Biochemist: The target is a bacterial endonuclease/exonuclease/phosphatase domain-containing protein: MGAAWPSIRRSWGEYGVCARKAEDLSFVTLSVLTQNLWHDMGPWPERAKLLRQWLGSLSPDLIGFQEVLCGPERDLAAELLEDAGYHLEFAPAMRFWNDPRLEFGNSVASRWPILARESIPLPHGADGERRSALCVTVDAPVGPVSLTCTHLNWKFQHGEIRERQVVALADLVLRRRPKGGFPPLLVGDFNAEPDSAEIRFLTGLASLGGRSVYFHDSWRVAGARRANPEAGFTWCNRNVYARANLEPDRRIDYIFTGFPKRDGVGLVETCRVVCDGSENGVWPSDHFGVYAELRTTPL

The starting minibinder is: MKLEVLVKFKGKLYDANVRIKDGVYNVVMFDGNSSVALVTYKDGKIKPHIEISEFIREAVEFMIEALKEYLS

Predicted starting complex, target first:
Amino acid sequence: MGAAWPSIRRSWGEYGVCARKAEDLSFVTLSVLTQNLWHDMGPWPERAKLLRQWLGSLSPDLIGFQEVLCGPERDLAAELLEDAGYHLEFAPAMRFWNDPRLEFGNSVASRWPILARESIPLPHGADGERRSALCVTVDAPVGPVSLTCTHLNWKFQHGEIRERQVVALADLVLRRRPKGGFPPLLVGDFNAEPDSAEIRFLTGLASLGGRSVYFHDSWRVAGARRANPEAGFTWCNRNVYARANLEPDRRIDYIFTGFPKRDGVGLVETCRVVCDGSENGVWPSDHFGVYAELRTTPL
Amino acid sequence: MKLEVLVKFKGKLYDANVRIKDGVYNVVMFDGNSSVALVTYKDGKIKPHIEISEFIREAVEFMIEALKEYLS
Repeated sequence: MGAAWPSIRRSWGEYGVCARKAEDLSFVTLSVLTQNLWHDMGPWPERAKLLRQWLGSLSPDLIGFQEVLCGPERDLAAELLEDAGYHLEFAPAMRFWNDPRLEFGNSVASRWPILARESIPLPHGADGERRSALCVTVDAPVGPVSLTCTHLNWKFQHGEIRERQVVALADLVLRRRPKGGFPPLLVGDFNAEPDSAEIRFLTGLASLGGRSVYFHDSWRVAGARRANPEAGFTWCNRNVYARANLEPDRRIDYIFTGFPKRDGVGLVETCRVVCDGSENGVWPSDHFGVYAELRTTPL
Repeated sequence: MKLEVLVKFKGKLYDANVRIKDGVYNVVMFDGNSSVALVTYKDGKIKPHIEISEFIREAVEFMIEALKEYLS
């Protein structure tokens, strides 16, 4: 806790409050959220109300949404971010199976202007499942920042497909990253656990097709600074929407970052599971979200 | 106004982000890396937006009263 401005202090025994304004330069961070929206399943109006409460309280600078429905008269991401002042971009992955007037895909949102975008289709199998990635470059106060949002194949046995998908993702991220600036961000629903080939590839623990890359896993980096790290499940049977699927608890939603600058800019300060509470049996989604805060000033 | 807050309540430590506008406090509170509260405080009343325990409600109330003293 910085000491350059007033803080509230109570007895150090069992009670105390310490507070500071977030505008103190020693605590200025860039915040990013990833959240699978679960398209329009379940009670969307009630889910959206709860999601908006989370978004209002978190107020992330950058957002990646997956399972967005978007069409001429509907945009789930725009409904959630109405009047919040975000710049918003959508990229489809496929036509929505329940309503062909809608596309199913990914959105990114930014508090700052979007300077450029690129979307790609991802490698796929023989079935009808189609996935994509959307990369934007934003005009952030720290300089240009790239954010790539994706949503990989979901079936447990689709590991080979997801492996090809993460290679394509890494190529996109590395090609689009601003040179010498803030590290690139790669977020989304990877449908893969930390010890899978596809995630081990992204975190430098395995090669795929003769390729090697490295990204920080924000959950792991923030956890390494804690005495007792948690599993960070984002698909969790505490959530009744997830429990109905009879699957194990898993961490399958991630915020990856490029390596921080030598002076510490881009270092993950916090990483939290969010959108992880219910009201009257309503949950925000069948996935919890991930929220990270990254350092924007030198150590 | 945005505040980053550390709260110790009955020996337990929490983090919170608090946004204050026009006398309304919007709070997200964490126990480590998991959220434990999402509340709005206005006119002396706390409205939770997720289910919270009575212990967590009391911790939020304690924090808000301390912040009100700081800001007064």

Structural biologist: All the structures and binding effects we discuss are computational predictions, not measurements.

Biochemist: The first mutant combines K10->N, L38->I and Y70->R. These binder residues touch target E14 and Y15, Q53 and W54, and P6 and I8, respectively. Are the changes predicted to make the binder less effective?

Structural biologist: Yes, far less, by prediction. No reliable binding mode emerges, so I can't single out a cause.

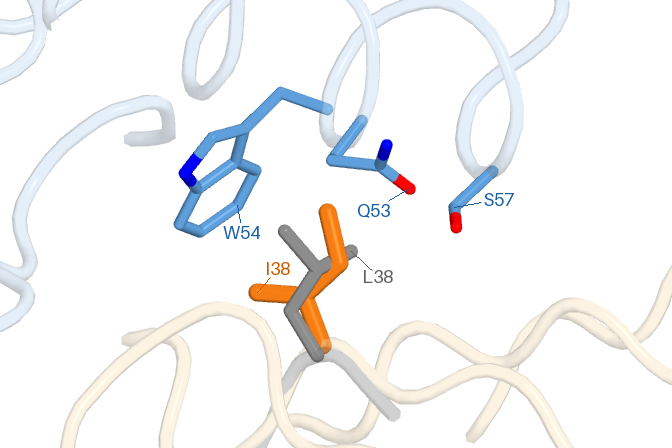
L38->I near target Q53, W54 and S57, with the old side chain gray, the new one orange and target residues blue. The close-ups each come from a single predicted structure, whose polar contacts are dashed; the text counts only contacts that most of the models share.

Biochemist: Binder F9 rests against target Y15. Does F9->Y weaken binding in the model?

Structural biologist: No, predicted binding looks unaffected. The ring still meets Y15, and the hydroxyl apparently adds little. We keep the starting design.

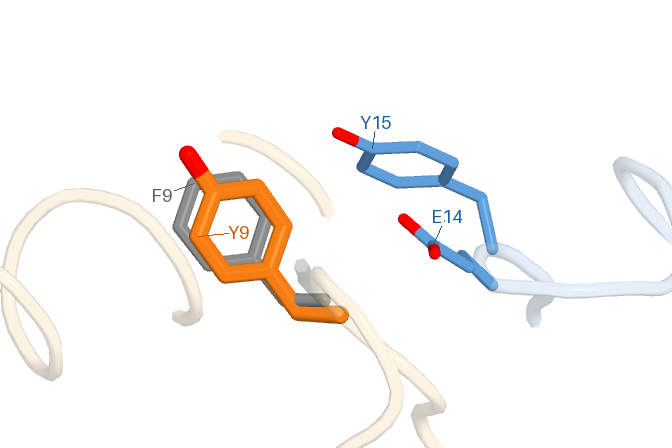
F9->Y beside target E14 and Y15.

Biochemist: Binder F30 contacts target R272 and V274, H49 hydrogen-bonds to target Q53, and I50 touches target W54, G277 and S278. Will F30->Y, H49->F and I50->V strengthen the modelled engagement?

Structural biologist: No, it's predicted to be much weaker. The binder's placement is too uncertain to interpret, though phenylalanine couldn't make that histidine's hydrogen bond.

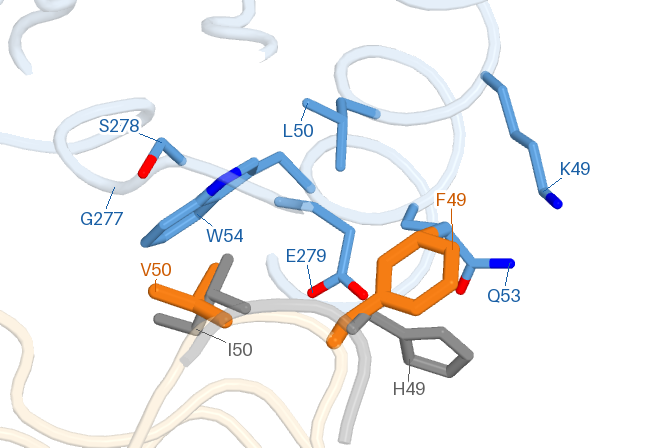
I50->V and H49->F near target Q53, W54, G277 and S278.

Biochemist: Take L6->V, T40->Y and I50->T. Binder L6 pairs backbones with target C18, T40 grazes target Q53, and I50 sits against target W54 and the G277–S278 loop. Is this mutant predicted to bind less well than the running best?

Structural biologist: Yes, less well in the model. V6 keeps the pairing, Y40 finds no stable partner, and T50 loses target S278. A smaller, polar residue may suit that patch poorly, but its effect isn't isolated.

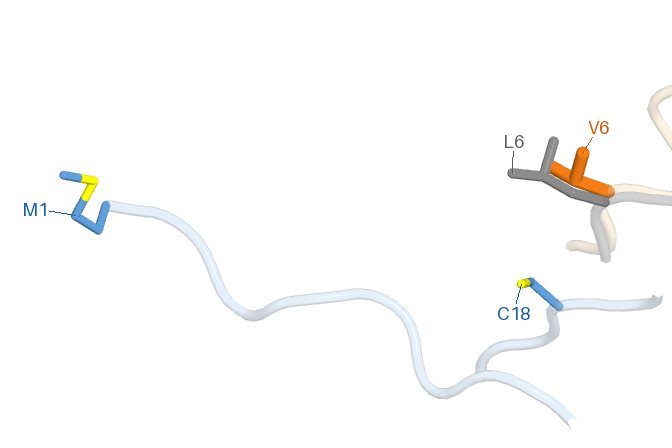
L6->V with target M1 and C18.

Biochemist: Next are E4->F, N26->L, S35->H and L38->F. Binder E4 pairs with target R20's backbone near the like-charged E293, and N26 brushes target S57. S35 hydrogen-bonds to target D276 and, like L38, touches target W54. Is the binder expected to be less effective?

Structural biologist: Yes, predicted binding falls sharply, with no trustworthy complex. Larger rings might crowd W54, but that's conjecture.

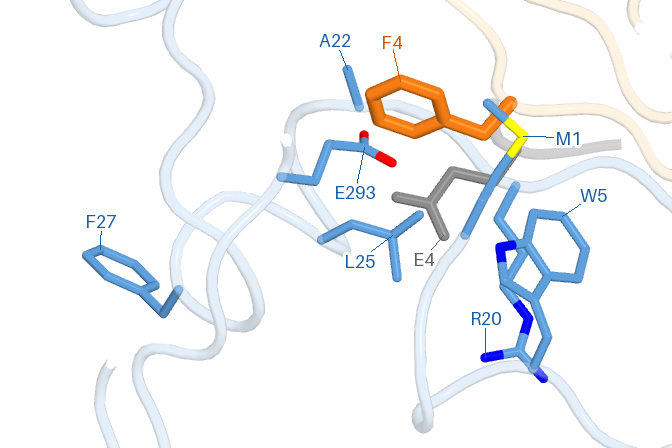
E4->F near target R20, A22 and E293.

Biochemist: What about L6->Q, S35->D and H49->S? The old residues hydrogen-bond to target C18, D276 and Q53, respectively. Is computed binding weakened?

Structural biologist: Yes, greatly, the prediction says, and the binder has no dependable position. Aspartate beside target D276 could be repelled, though the other changes may contribute.

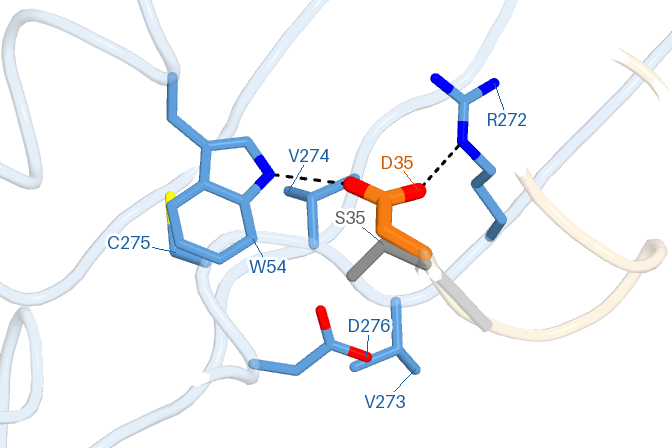
S35->D near target W54 and D276.

Biochemist: Now E4->D, K8->R, R19->K and L38->Y. Binder E4 and K8 pair with target R20 and G16, R19 touches target S57 and S59, and L38 touches target Q53 and W54. Will it engage more strongly in the model?

Structural biologist: No, far less strongly by prediction, without a convincing complex. Preserving every charge evidently isn't enough, but the culprit is unclear.

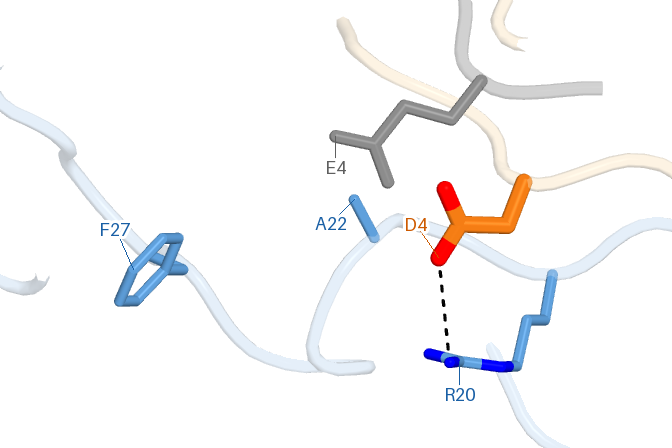
E4->D with target R20, A22 and F27.

Biochemist: Binder N17, on the second strand, only skims target Y291 and E293. Is the N17->L mutant expected to bind less well than the running best?

Structural biologist: No, it's predicted to bind better and becomes the running best. Leucine packs against Y291, probably suiting the aromatic surface better than a polar amide. Binder V28 also reaches target W54, and binder R19 and S35 gain hydrogen bonds.

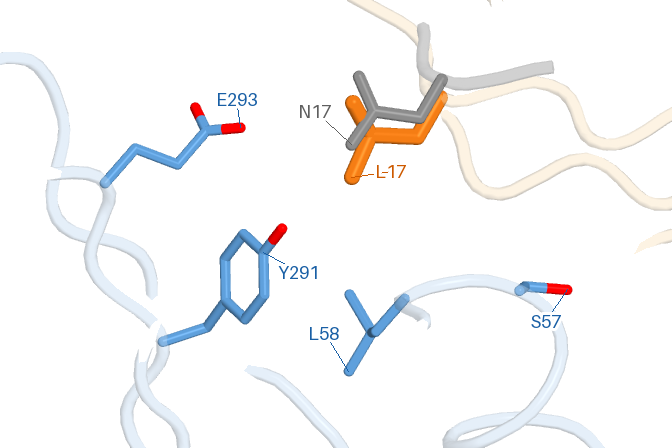
N17->L beside target Y291 and E293.

Biochemist: On that background, is I50->V alone predicted to make the binder less effective? The isoleucine touches target W54, G277 and S278.

Structural biologist: Yes, less effective in the model. Valine keeps the loop contacts but loses W54, suggesting it's too short to reach the tryptophan.

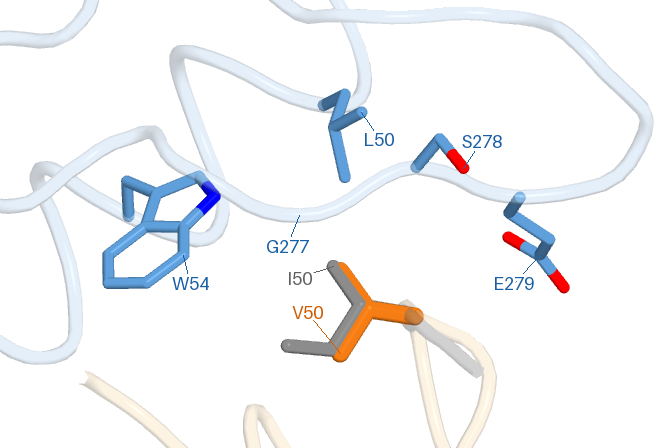
I50->V near target W54, G277 and S278.

Biochemist: Binder F30 lies against target R272 and V274. Does F30->Y alone weaken modelled binding?

Structural biologist: Yes, the predicted loss is large. Tyrosine keeps R272 but loses V274, and binder L17 leaves target Y291. Perhaps the hydroxyl, finding no partner in this mutant, shifts the packing.

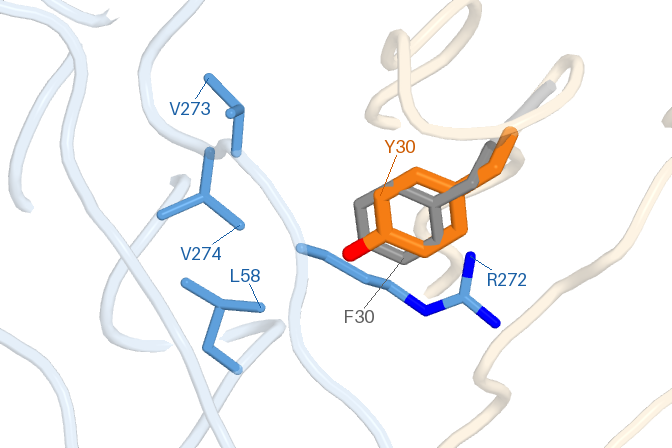
F30->Y with target R272, V273 and V274.

Biochemist: Suppose F30->Y comes with N26->H, S34->T and Y70->K. Those three additional binder residues make only glancing contacts: N26 with target Q53 and S57, S34 with V273 and D276, and Y70 with A19. Is it expected to engage more strongly?

Structural biologist: Yes, more strongly by prediction, so all four carry forward. Y30 now hydrogen-bonds to target V273's backbone, H26 packs against target S57, and K70 meets target V17, while T34 stays peripheral. Binder K2 and E4 gain hydrogen bonds to target T29 and T270. The companions may let the hydroxyl find its partner, but no single change earns the credit.

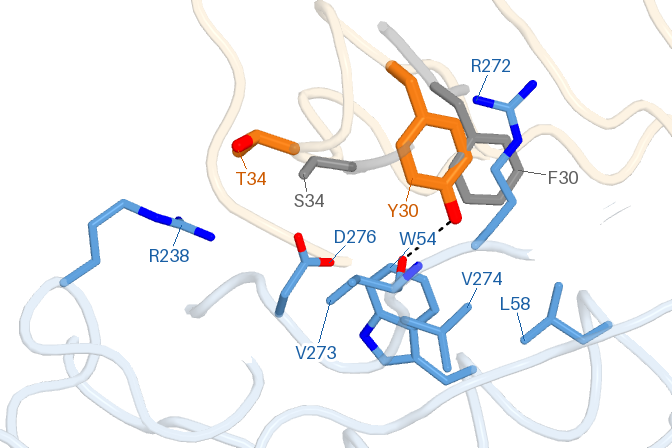
F30->Y and S34->T near target R238, R272, V273 and D276.

Biochemist: Binder K70, in the helix, now touches target V17. Is the K70->F mutant predicted to bind less well than the running best?

Structural biologist: Yes, less well, we'd expect. The ring contacts target K21 instead, and binder K8 loses a hydrogen bond to target W12. Those contacts don't clearly explain the drop.

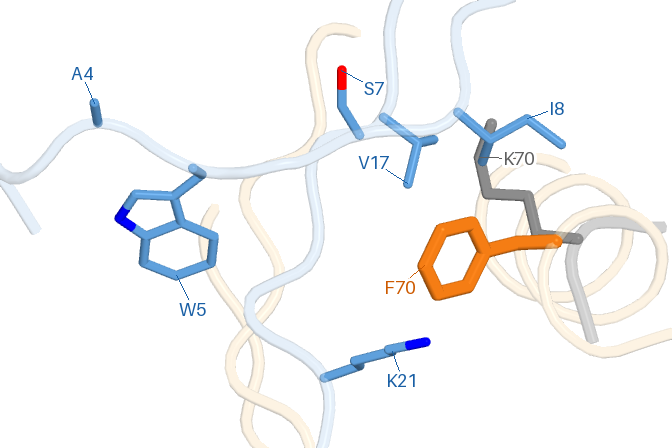
K70->F near target V17 and K21.

Biochemist: Consider L6->D, I50->L and E51->P. Binder L6 touches target W12 and pairs with C18, I50 contacts target W54 and its neighboring loop, and E51 hydrogen-bonds to the target backbone at S278 and N280. Is the binder less effective in the model?

Structural biologist: No, it's predicted to be more effective, giving a new running best. D6 keeps its pairing, touches target W5 and W12, and forms a salt bridge with target R9. L50 retains target W54 and G277, while P51 trades the hydrogen bonds for packing on target E279. The salt bridge plausibly helps, but the changes aren't separated.

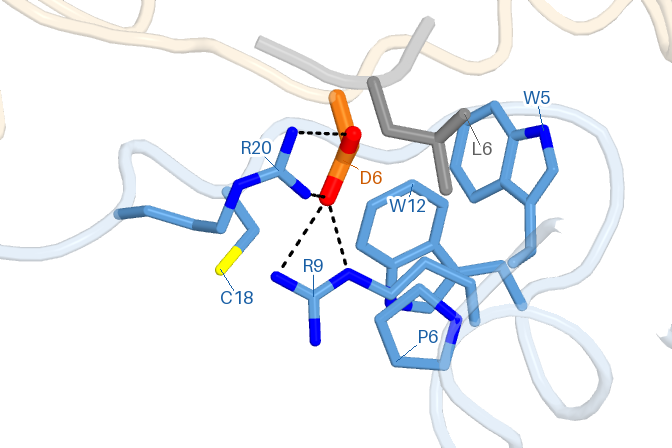
L6->D with target W5, R9, W12 and C18.

Biochemist: From there, do D6->P, F9->L and H26->L weaken predicted binding? Binder D6 holds target R9 and C18, F9 touches target Y15, and H26 touches target S57.

Structural biologist: Yes, severely in the model. Both leucines keep their partners, but P6 loses the salt bridge and backbone pairing, and binder E4 unpairs from target R20. Proline lacks an amide hydrogen, so it probably disrupts the strand.

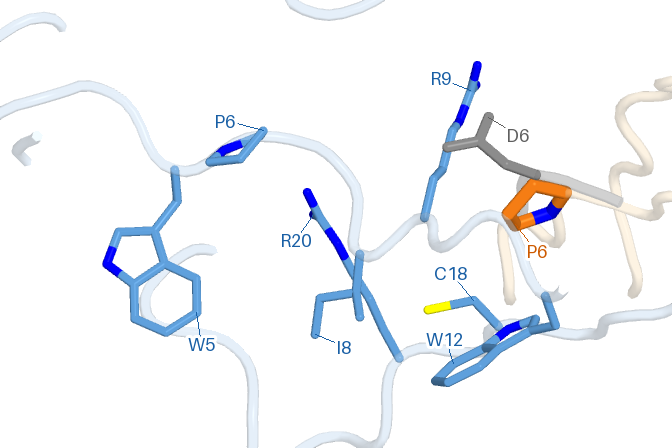
D6->P near target R9, W12, C18 and R20.

Biochemist: Now V7->N, R19->T and K70->H. Binder V7 grazes target W12 and G16, R19 hydrogen-bonds to the target backbone at G56 and S57, and K70 now forms a salt bridge with target E23. Will the computed engagement be stronger?

Structural biologist: No, predicted engagement is much weaker. N7 stays marginal, T19 loses G56, and H70 loses the salt bridge. Shortening two long, positive side chains may put their partners out of reach.

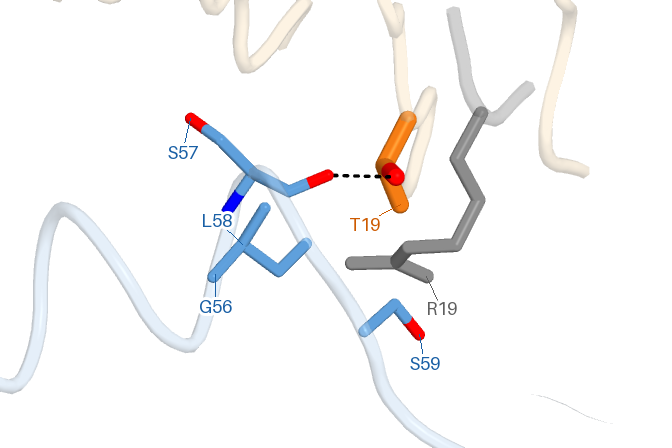
R19->T beside target G56, S57 and S59.

Biochemist: With L3->Y, G32->R and L50->N, is the mutant expected to bind less well than the running best? Binder L3 touches target A22, G32 skims target R272, and L50 contacts target W54 and G277.

Structural biologist: Yes, far less well by prediction. Y3 keeps A22, R32 only brushes the like-charged R272, and N50 has no lasting contact. Losing hydrophobic packing on W54 is a likely contributor.

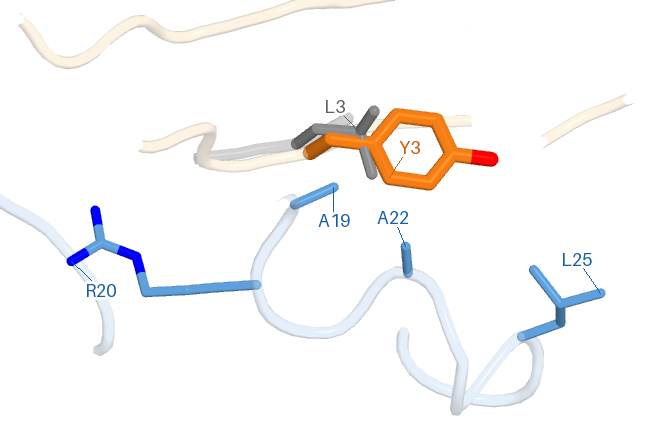
L3->Y with target A19, R20 and A22.

Biochemist: Which design is best overall?

Structural biologist: The one carrying L6->D, N17->L, N26->H, F30->Y, S34->T, I50->L, E51->P and Y70->K. It has a confidently modelled interface and is predicted to bind far better than the start: MKLEVDVKFKGKLYDALVRIKDGVYHVVMYDGNTSVALVTYKDGKIKPHLPISEFIREAVEFMIEALKEKLS

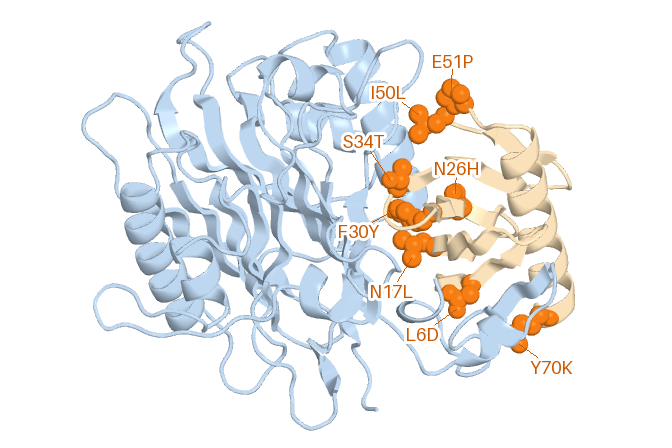
The final complex, with the target pale blue, the binder pale orange and changed side chains as orange spheres.

Biochemist: What does this target want from a binder?

Structural biologist: The predictions favor an unbroken first strand whose backbone pairs with the target from E14 to R20. Binder position 9 takes phenylalanine or tyrosine against target Y15. The best design also matches charges: binder E4, D6 and D15 face target arginines, and binder K70 faces target E23.

They also favor leucine at binder position 17 against target Y291, and isoleucine or leucine at 50, joining binder V28, S35 and L38 around target W54. Binder position 30 carries an aromatic ring against target R272, with tyrosine favored only alongside its companion changes.

Avoid valine at 50 and phenylalanine at 70, each unfavorable alone. On the weaker evidence of combined changes, avoid proline at 6, polar residues at 50, and replacing binder R19, S35 or L38.